How does a protein loop grip a surface that is oily in the middle and charged around the edges? That is the problem posed by this largely helical site on the bacterial protein HhA. Covering its hydrocarbon side chains can pay off, but any polar group buried along the way needs a partner.

The target sequence: MIHLFSAGIKMAKTKQEWLYQLRRCSSVNTLEKIIHKNRDSLLNSERESFNSAADHRLAELITGKLYDRIPKEIWKYVR

The starting nanobody: QVQLVESGGGLVQAGDSLRLACAASGIDSSRFSFGWFRQAPGKEREYIARITRSGSEAYYADSVKGRYTISRDNAKNTAYLQMNSLKPEDTANYYCAASLRLGTSTSESDYLYWGQGTQVTVSS

The predicted pose of the binder on its target:
């Protein structure tokens, strides 16, 4: 029974779950390293959510502010 | 005014090397990742390579892995594509592109600025 539980099923993270993890970084260089580290392990279903979270975190690092939702005018600096 | 200008294209023989350059102006290029794309006659434009803002990481399409090397010199606002062991199949118009995004996508939509392209023709 225990081997069924450990079948290696990976659950896709949402944008918010990725953003929570990415908020542990404090610099753009660290963010680039985290993106590189995760590149090959991302599920296809979570690539858009991961990339969106990465954009969000980059905007926070550039402006020095945390946001629940990035203001429309700030998106110009990261997309 | 932002401008990306590719140079270094030309006519070469199979087995030769070429180095393309992409000179950026009107931006602080250190805030951008750079990519190279190519388009062969009658085909869709395809992703070739991407280099991160710092230059610490580079990514390649399988079709060119091991033969091409992307690099950058942020002091010169320039990205480069070293192309070795060229084949006739590498004949294409080569485009430089710049993106603010740090994500893992290879989509053309990730790139905000584009160059005009430089032609590479590889004869047998």

Numbering runs sequentially along each chain, with no antibody scheme. Every structure and binding verdict here is computed rather than measured. Each variant is built on the best design so far, the baseline, and compared with it.

Problem: What do L100W and T104V, both in the binder's CDR3 loop, do to binding?

Solution: They strengthen predicted binding, and both enter the baseline. Leu100 rested on the target's Tyr77 and Val78, while the broad tryptophan ring spans Asp55, Leu58, Trp75, Val78 and Arg79. Val104 gives up threonine's hydrogen bonds to the target's Asn51 and only grazes Arg39. Burying more oily surface plausibly helps, though neither change is tested alone.

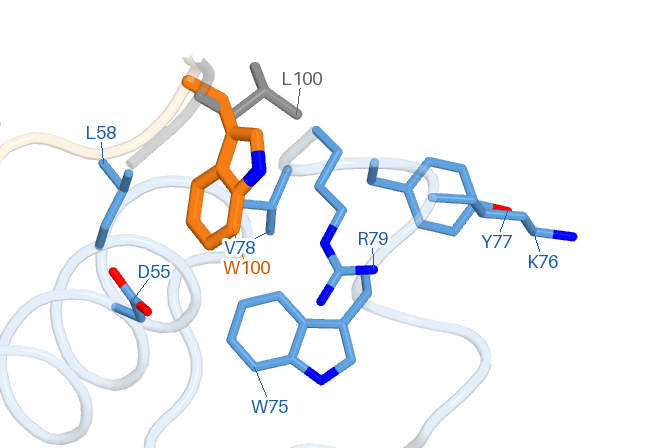
L100W beside the target's Leu58, Trp75 and Val78, with the old side chain gray, the new one orange and target residues blue. In every panel, a dashed line is a polar contact in that particular model; the text follows the consensus of the predictions, so the two can differ.

Problem: Is the variant with R31K in CDR1 and S54K in CDR2 a stronger binder than the baseline, or a weaker one?

Solution: Far weaker, by prediction, with no reliable bound structure. Arg31 had hydrogen-bonded to the backbone of the target's Tyr77, and Ser54 to its Glu32. Lysine near glutamate sounds attractive, but either replacement could be responsible.

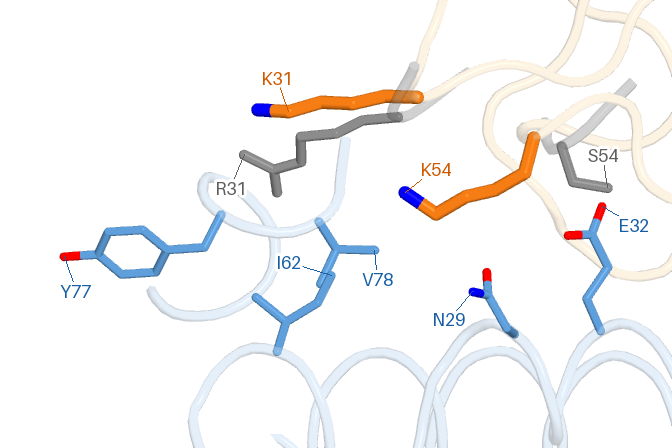
R31K and S54K with the target's Glu32, Tyr77 and Val78.

Problem: Suppose we swap in S54H alone. Would that be an upgrade?

Solution: No, a steep predicted downgrade, leaving the pose uncertain. Serine's small hydroxyl reaches the target's Glu32, and a histidine ring may be too bulky to do likewise.

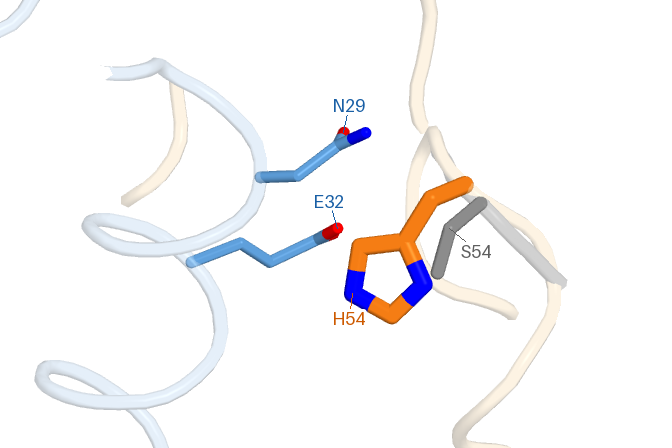
S54H, laid onto the baseline's pose, near the target's Asn29 and Glu32.

Problem: Does combining R53H in CDR2 with W100L and L112D in CDR3 improve binding?

Solution: No, predicted binding is much worse, and no convincing complex forms. Arg53 had a backbone hydrogen bond to the target's Glu32, and Leu112 merely brushed its Arg79. Losing tryptophan's broad contact is one suspect, but the effects cannot be separated.

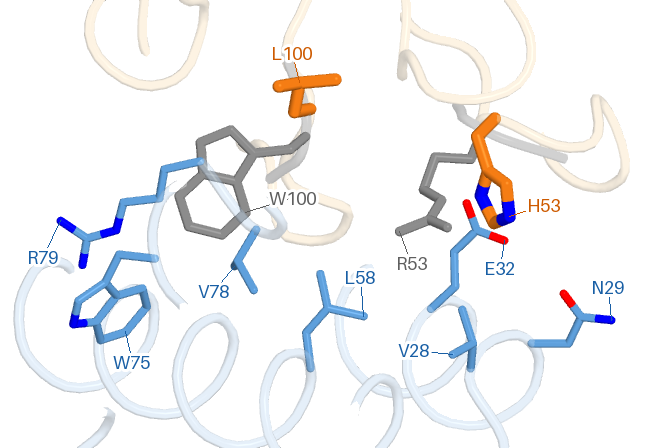
W100L and R53H with the target's Val28, Glu32, Leu58 and Trp75.

Problem: Quick question: do R31M and W100N make the binder hold on better?

Solution: No, it is expected to bind far worse, with no dependable pose. Methionine cannot donate arginine's hydrogen bond to the target's Tyr77, and small, polar asparagine seems a poor cover for its Leu58 and Trp75.

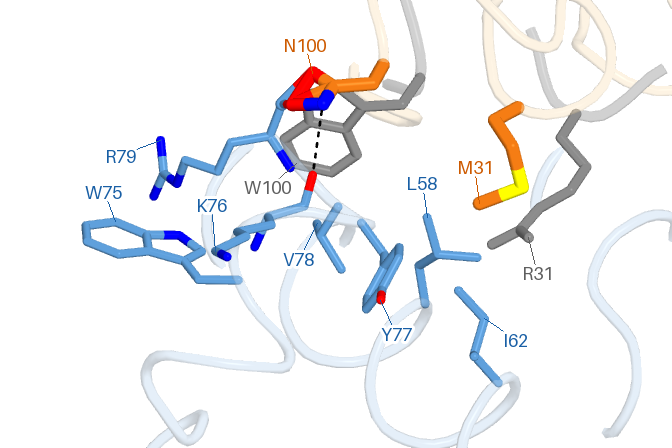
W100N and R31M with the target's Leu58, Trp75, Tyr77 and Val78.

Problem: What do R31L and the CDR2 changes R50K and S54D do to binding?

Solution: They sharply weaken predicted binding, leaving no trustworthy structure. Lys50 keeps a positive charge that sat near the target's Arg39, leucine cannot hydrogen-bond as Arg31 did, and Asp54 may repel the target's Glu32. Any of these could contribute.

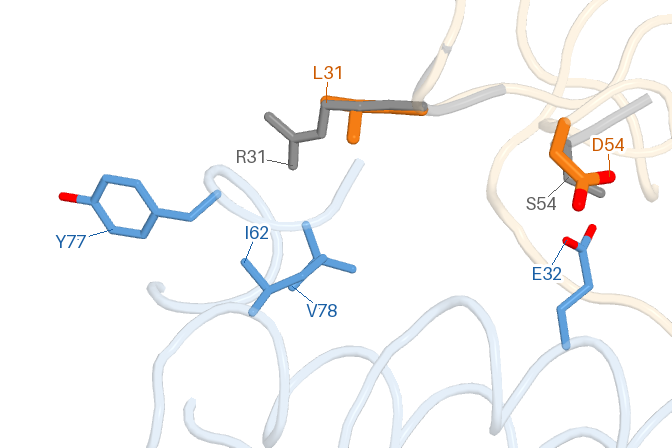
S54D and R31L, laid onto the baseline's pose, near the target's Glu32 and Tyr77.

Problem: Which better describes the R31Y variant, stronger or weaker?

Solution: Much weaker in the prediction, with its placement unresolved. This isolates position 31, suggesting that a stiff ring cannot replace arginine's long, flexible reach to the target's Tyr77 backbone.

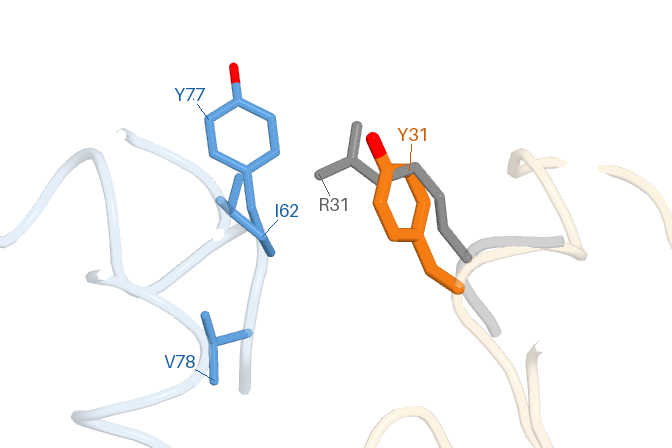
R31Y near the target's Ile62, Tyr77 and Val78.

Problem: Suppose we try W100Y. Is that an upgrade?

Solution: No, a large computed downgrade, without a credible pose. Being aromatic is apparently not enough: tyrosine's single ring probably covers less of the target's Leu58, Trp75 and Val78 than tryptophan's fused pair.

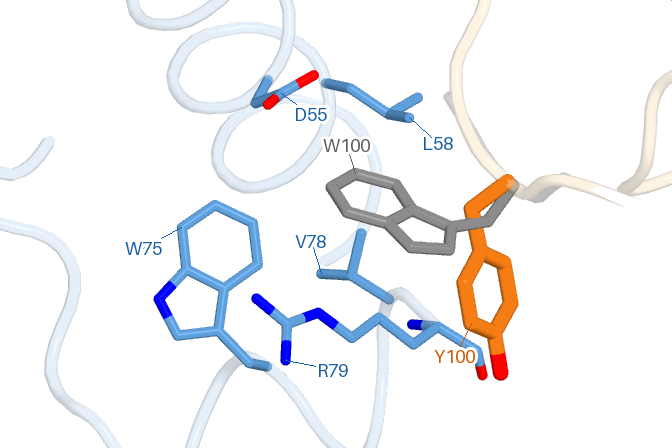
W100Y, laid onto the baseline's pose, beside the target's Leu58, Trp75 and Val78.

Problem: Does G103N in CDR3 improve binding?

Solution: Yes, predicted binding improves, and Asn103 joins the baseline. Glycine hardly reached the target's Ile35 and Asn51. Asparagine lies against Ile35 and Phe50 and hydrogen-bonds to Arg39 and Asn51, apparently filling unused space with a group suited to its polar neighbors.

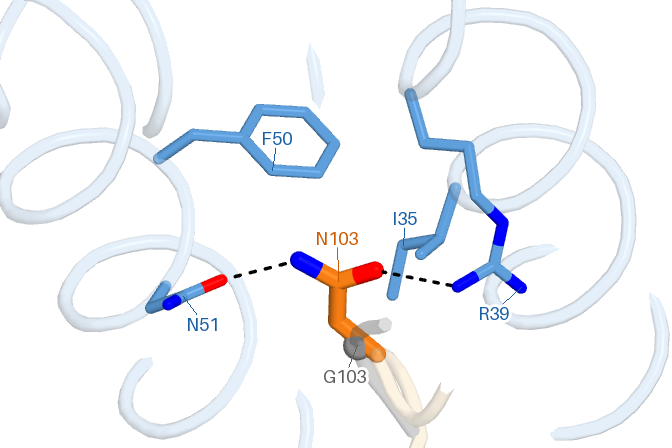
G103N among the target's Ile35, Arg39, Phe50 and Asn51.

Problem: Does R101H, also in CDR3, make the binder bind better?

Solution: No, it is predicted to bind worse. Arg101 formed a salt bridge with the target's Asp55. Histidine touches and hydrogen-bonds to that residue, but its mostly neutral, rigid ring seems a poorer fit.

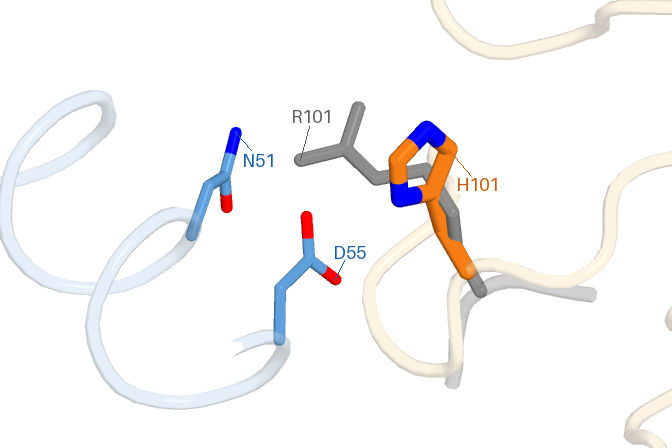
R101H beside the target's Asn51 and Asp55.

Problem: What does R101E do to binding?

Solution: It greatly weakens modelled binding, and no clear pose emerges. A negative charge replaces the salt bridge partner of the target's Asp55, so repulsion is the likely cause.

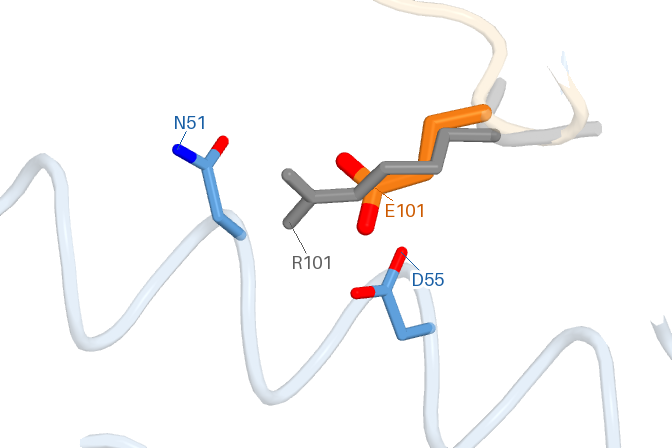
R101E, laid onto the baseline's pose, near the target's Asn51 and Asp55.

Problem: With E57Y in CDR2 plus S99A and L112D in CDR3, is the binder stronger or weaker?

Solution: Stronger, by prediction, and all three carry forward. Glu57 had no lasting contact, whereas tyrosine lies against the target's Lys33 and His36. The binder's Thr52 also gains a hydrogen bond to Glu32, although those to Arg39 and Arg79 disappear. Positions 99 and 112 make no consistent contact before or after, so the ring is the likeliest contributor, though unproven.

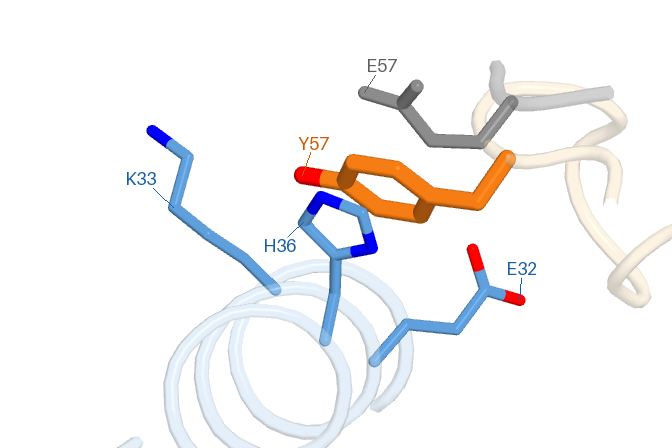
E57Y beside the target's Glu32, Lys33 and His36.

Problem: Suppose we swap in Y57A. Would that be an upgrade?

Solution: No, a major predicted downgrade. Alanine loses the contacts with the target's Lys33 and His36, and the binder's Thr52 and Arg31 lose hydrogen bonds to Glu32 and the Val78 backbone, respectively. The ring evidently matters and may steady the wider interface.

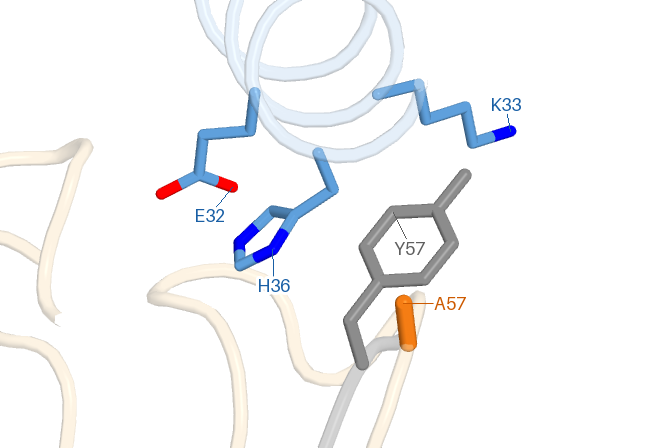
Y57A near the target's Glu32, Lys33 and His36.

Problem: Does N103F improve binding?

Solution: No, it is roughly neutral in the prediction, so asparagine stays. Phenylalanine keeps contact with the target's Ile35, Phe50 and Asn51 and adds Leu42 and Arg47. The hydrogen bond to Asn51 goes, as does the binder's Tyr59 packing against His36, so gains and losses may cancel.

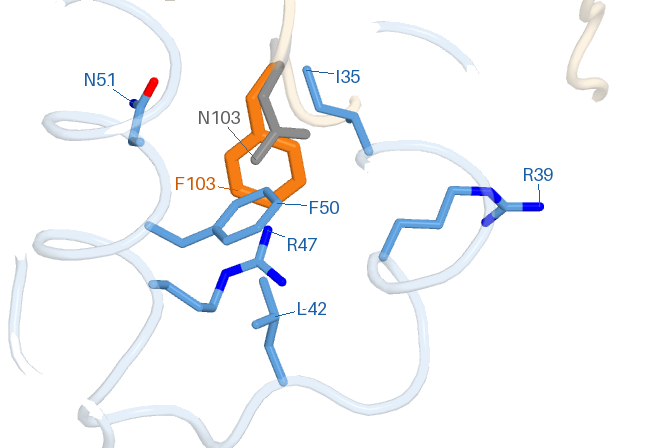
N103F among the target's Ile35, Leu42, Arg47, Phe50 and Asn51.

Problem: Do R53N, Y57F and R101E together give a better grip?

Solution: No, the predicted grip is far worse, with no settled pose. Arg53 had touched the target's Leu58 and bonded to Glu32, while Tyr57 covered Lys33 and His36. Glu101, facing the target's Asp55, was already damaging alone, so this says little about the other two.

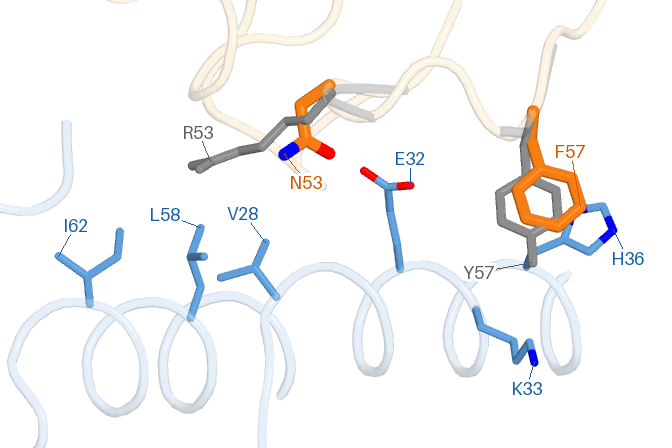
Y57F and R53N, laid onto the baseline's pose, near the target's Glu32, Lys33, His36 and Leu58.

Problem: What do S54Y and Y57R do to binding?

Solution: They severely weaken computed binding, leaving the complex ill-defined. Ser54 had held the target's Glu32 through both backbone and side chain, and tyrosine may crowd that spot. Arg57 could also repel the target's Lys33, where a neutral ring used to lie.

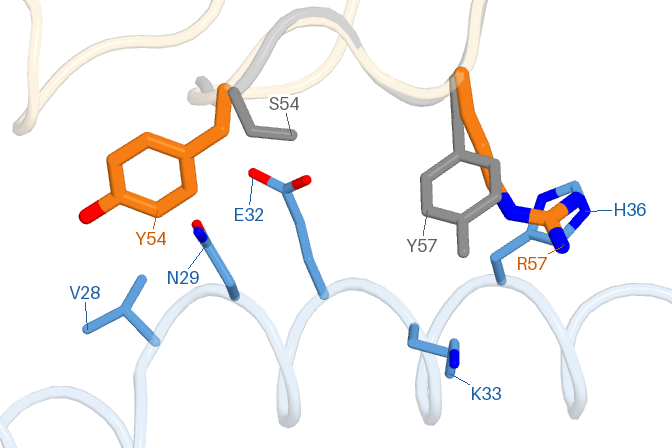
S54Y and Y57R, laid onto the baseline's pose, near the target's Glu32, Lys33 and His36.

Problem: Which better describes the R101T variant, stronger or weaker?

Solution: Stronger in the prediction, making it the new baseline. Threonine trades the salt bridge for a hydrogen bond to the target's Asp55. The binder's Trp100 now reaches Ile62 and bonds to the Val78 backbone, and Asn103 bonds to the Asn51 backbone, though some contacts, including Arg31's bond to Tyr77, disappear. Histidine also bonded to Asp55 yet fared worse, so threonine's compactness may be what lets the loop settle.

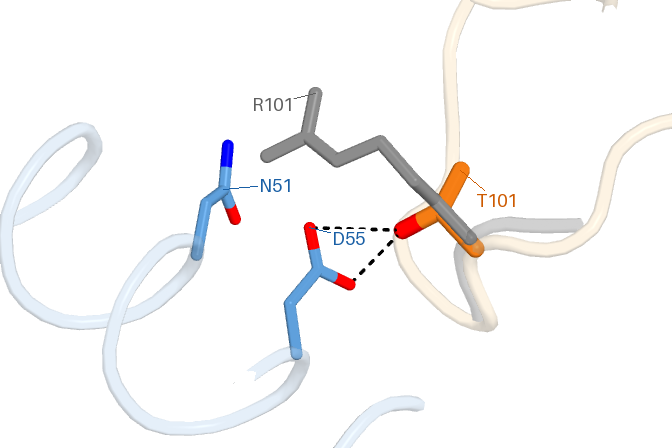
R101T beside the target's Asn51 and Asp55.

Problem: Suppose we make R53L. Is that an upgrade?

Solution: No, a large predicted downgrade. Leucine keeps the backbone hydrogen bond to the target's Glu32 and adds contact with Val28 and Leu58. However, the binder's Leu102 loses Val28, and Asn103 loses its bonds to Asp55 and the Asn51 backbone. The local gain may come from disturbing CDR3.

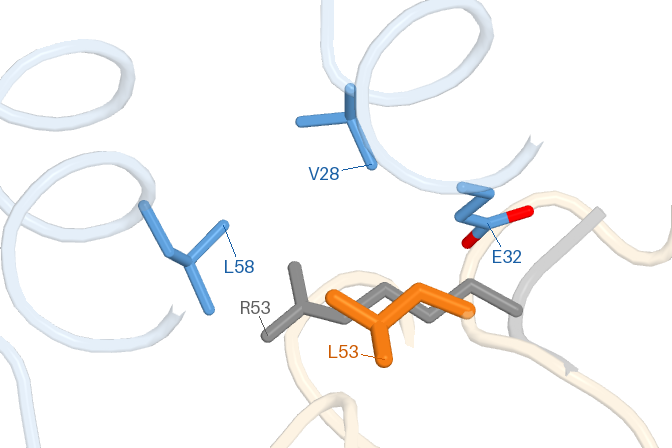
R53L among the target's Val28, Glu32 and Leu58.

The best design overall carries E57Y, S99A, L100W, R101T, G103N, T104V and L112D. It is predicted to bind far better than the starting nanobody, with a confidently modelled interface.

Its sequence: QVQLVESGGGLVQAGDSLRLACAASGIDSSRFSFGWFRQAPGKEREYIARITRSGSYAYYADSVKGRYTISRDNAKNTAYLQMNSLKPEDTANYYCAAAWTLNVSTSESDYDYWGQGTQVTVSS

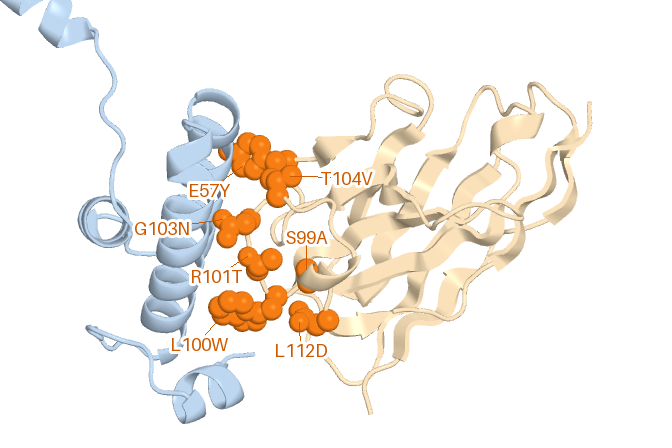
The final complex, with the target pale blue, the binder pale orange and side chains that differ from the start as orange spheres.

So what does this target want? The predictions favor a hydrophobic center, with binder Trp100 covering the target's Leu58, Ile62, Trp75 and Val78, and the unchanged Leu102 against Val28, Leu31, Ile35 and Leu58. Beside it, they favor compact, neutral hydrogen-bonders: Thr101 for the target's Asp55 and Asn103 for its Asn51, although phenylalanine does about as well at 103.

In CDR2, they favor small Ser54 alongside Thr52 at the target's Glu32, and the Tyr57 ring over its Lys33 and His36, with Tyr59 nearby. The binder's Arg31, which bonds to the target's backbone, and Arg53 are best kept. The predictions argue against a smaller residue at 100, bulk at 54, losing the ring at 57, an acid or histidine at 101, and extra oily contact that costs hydrogen bonds elsewhere.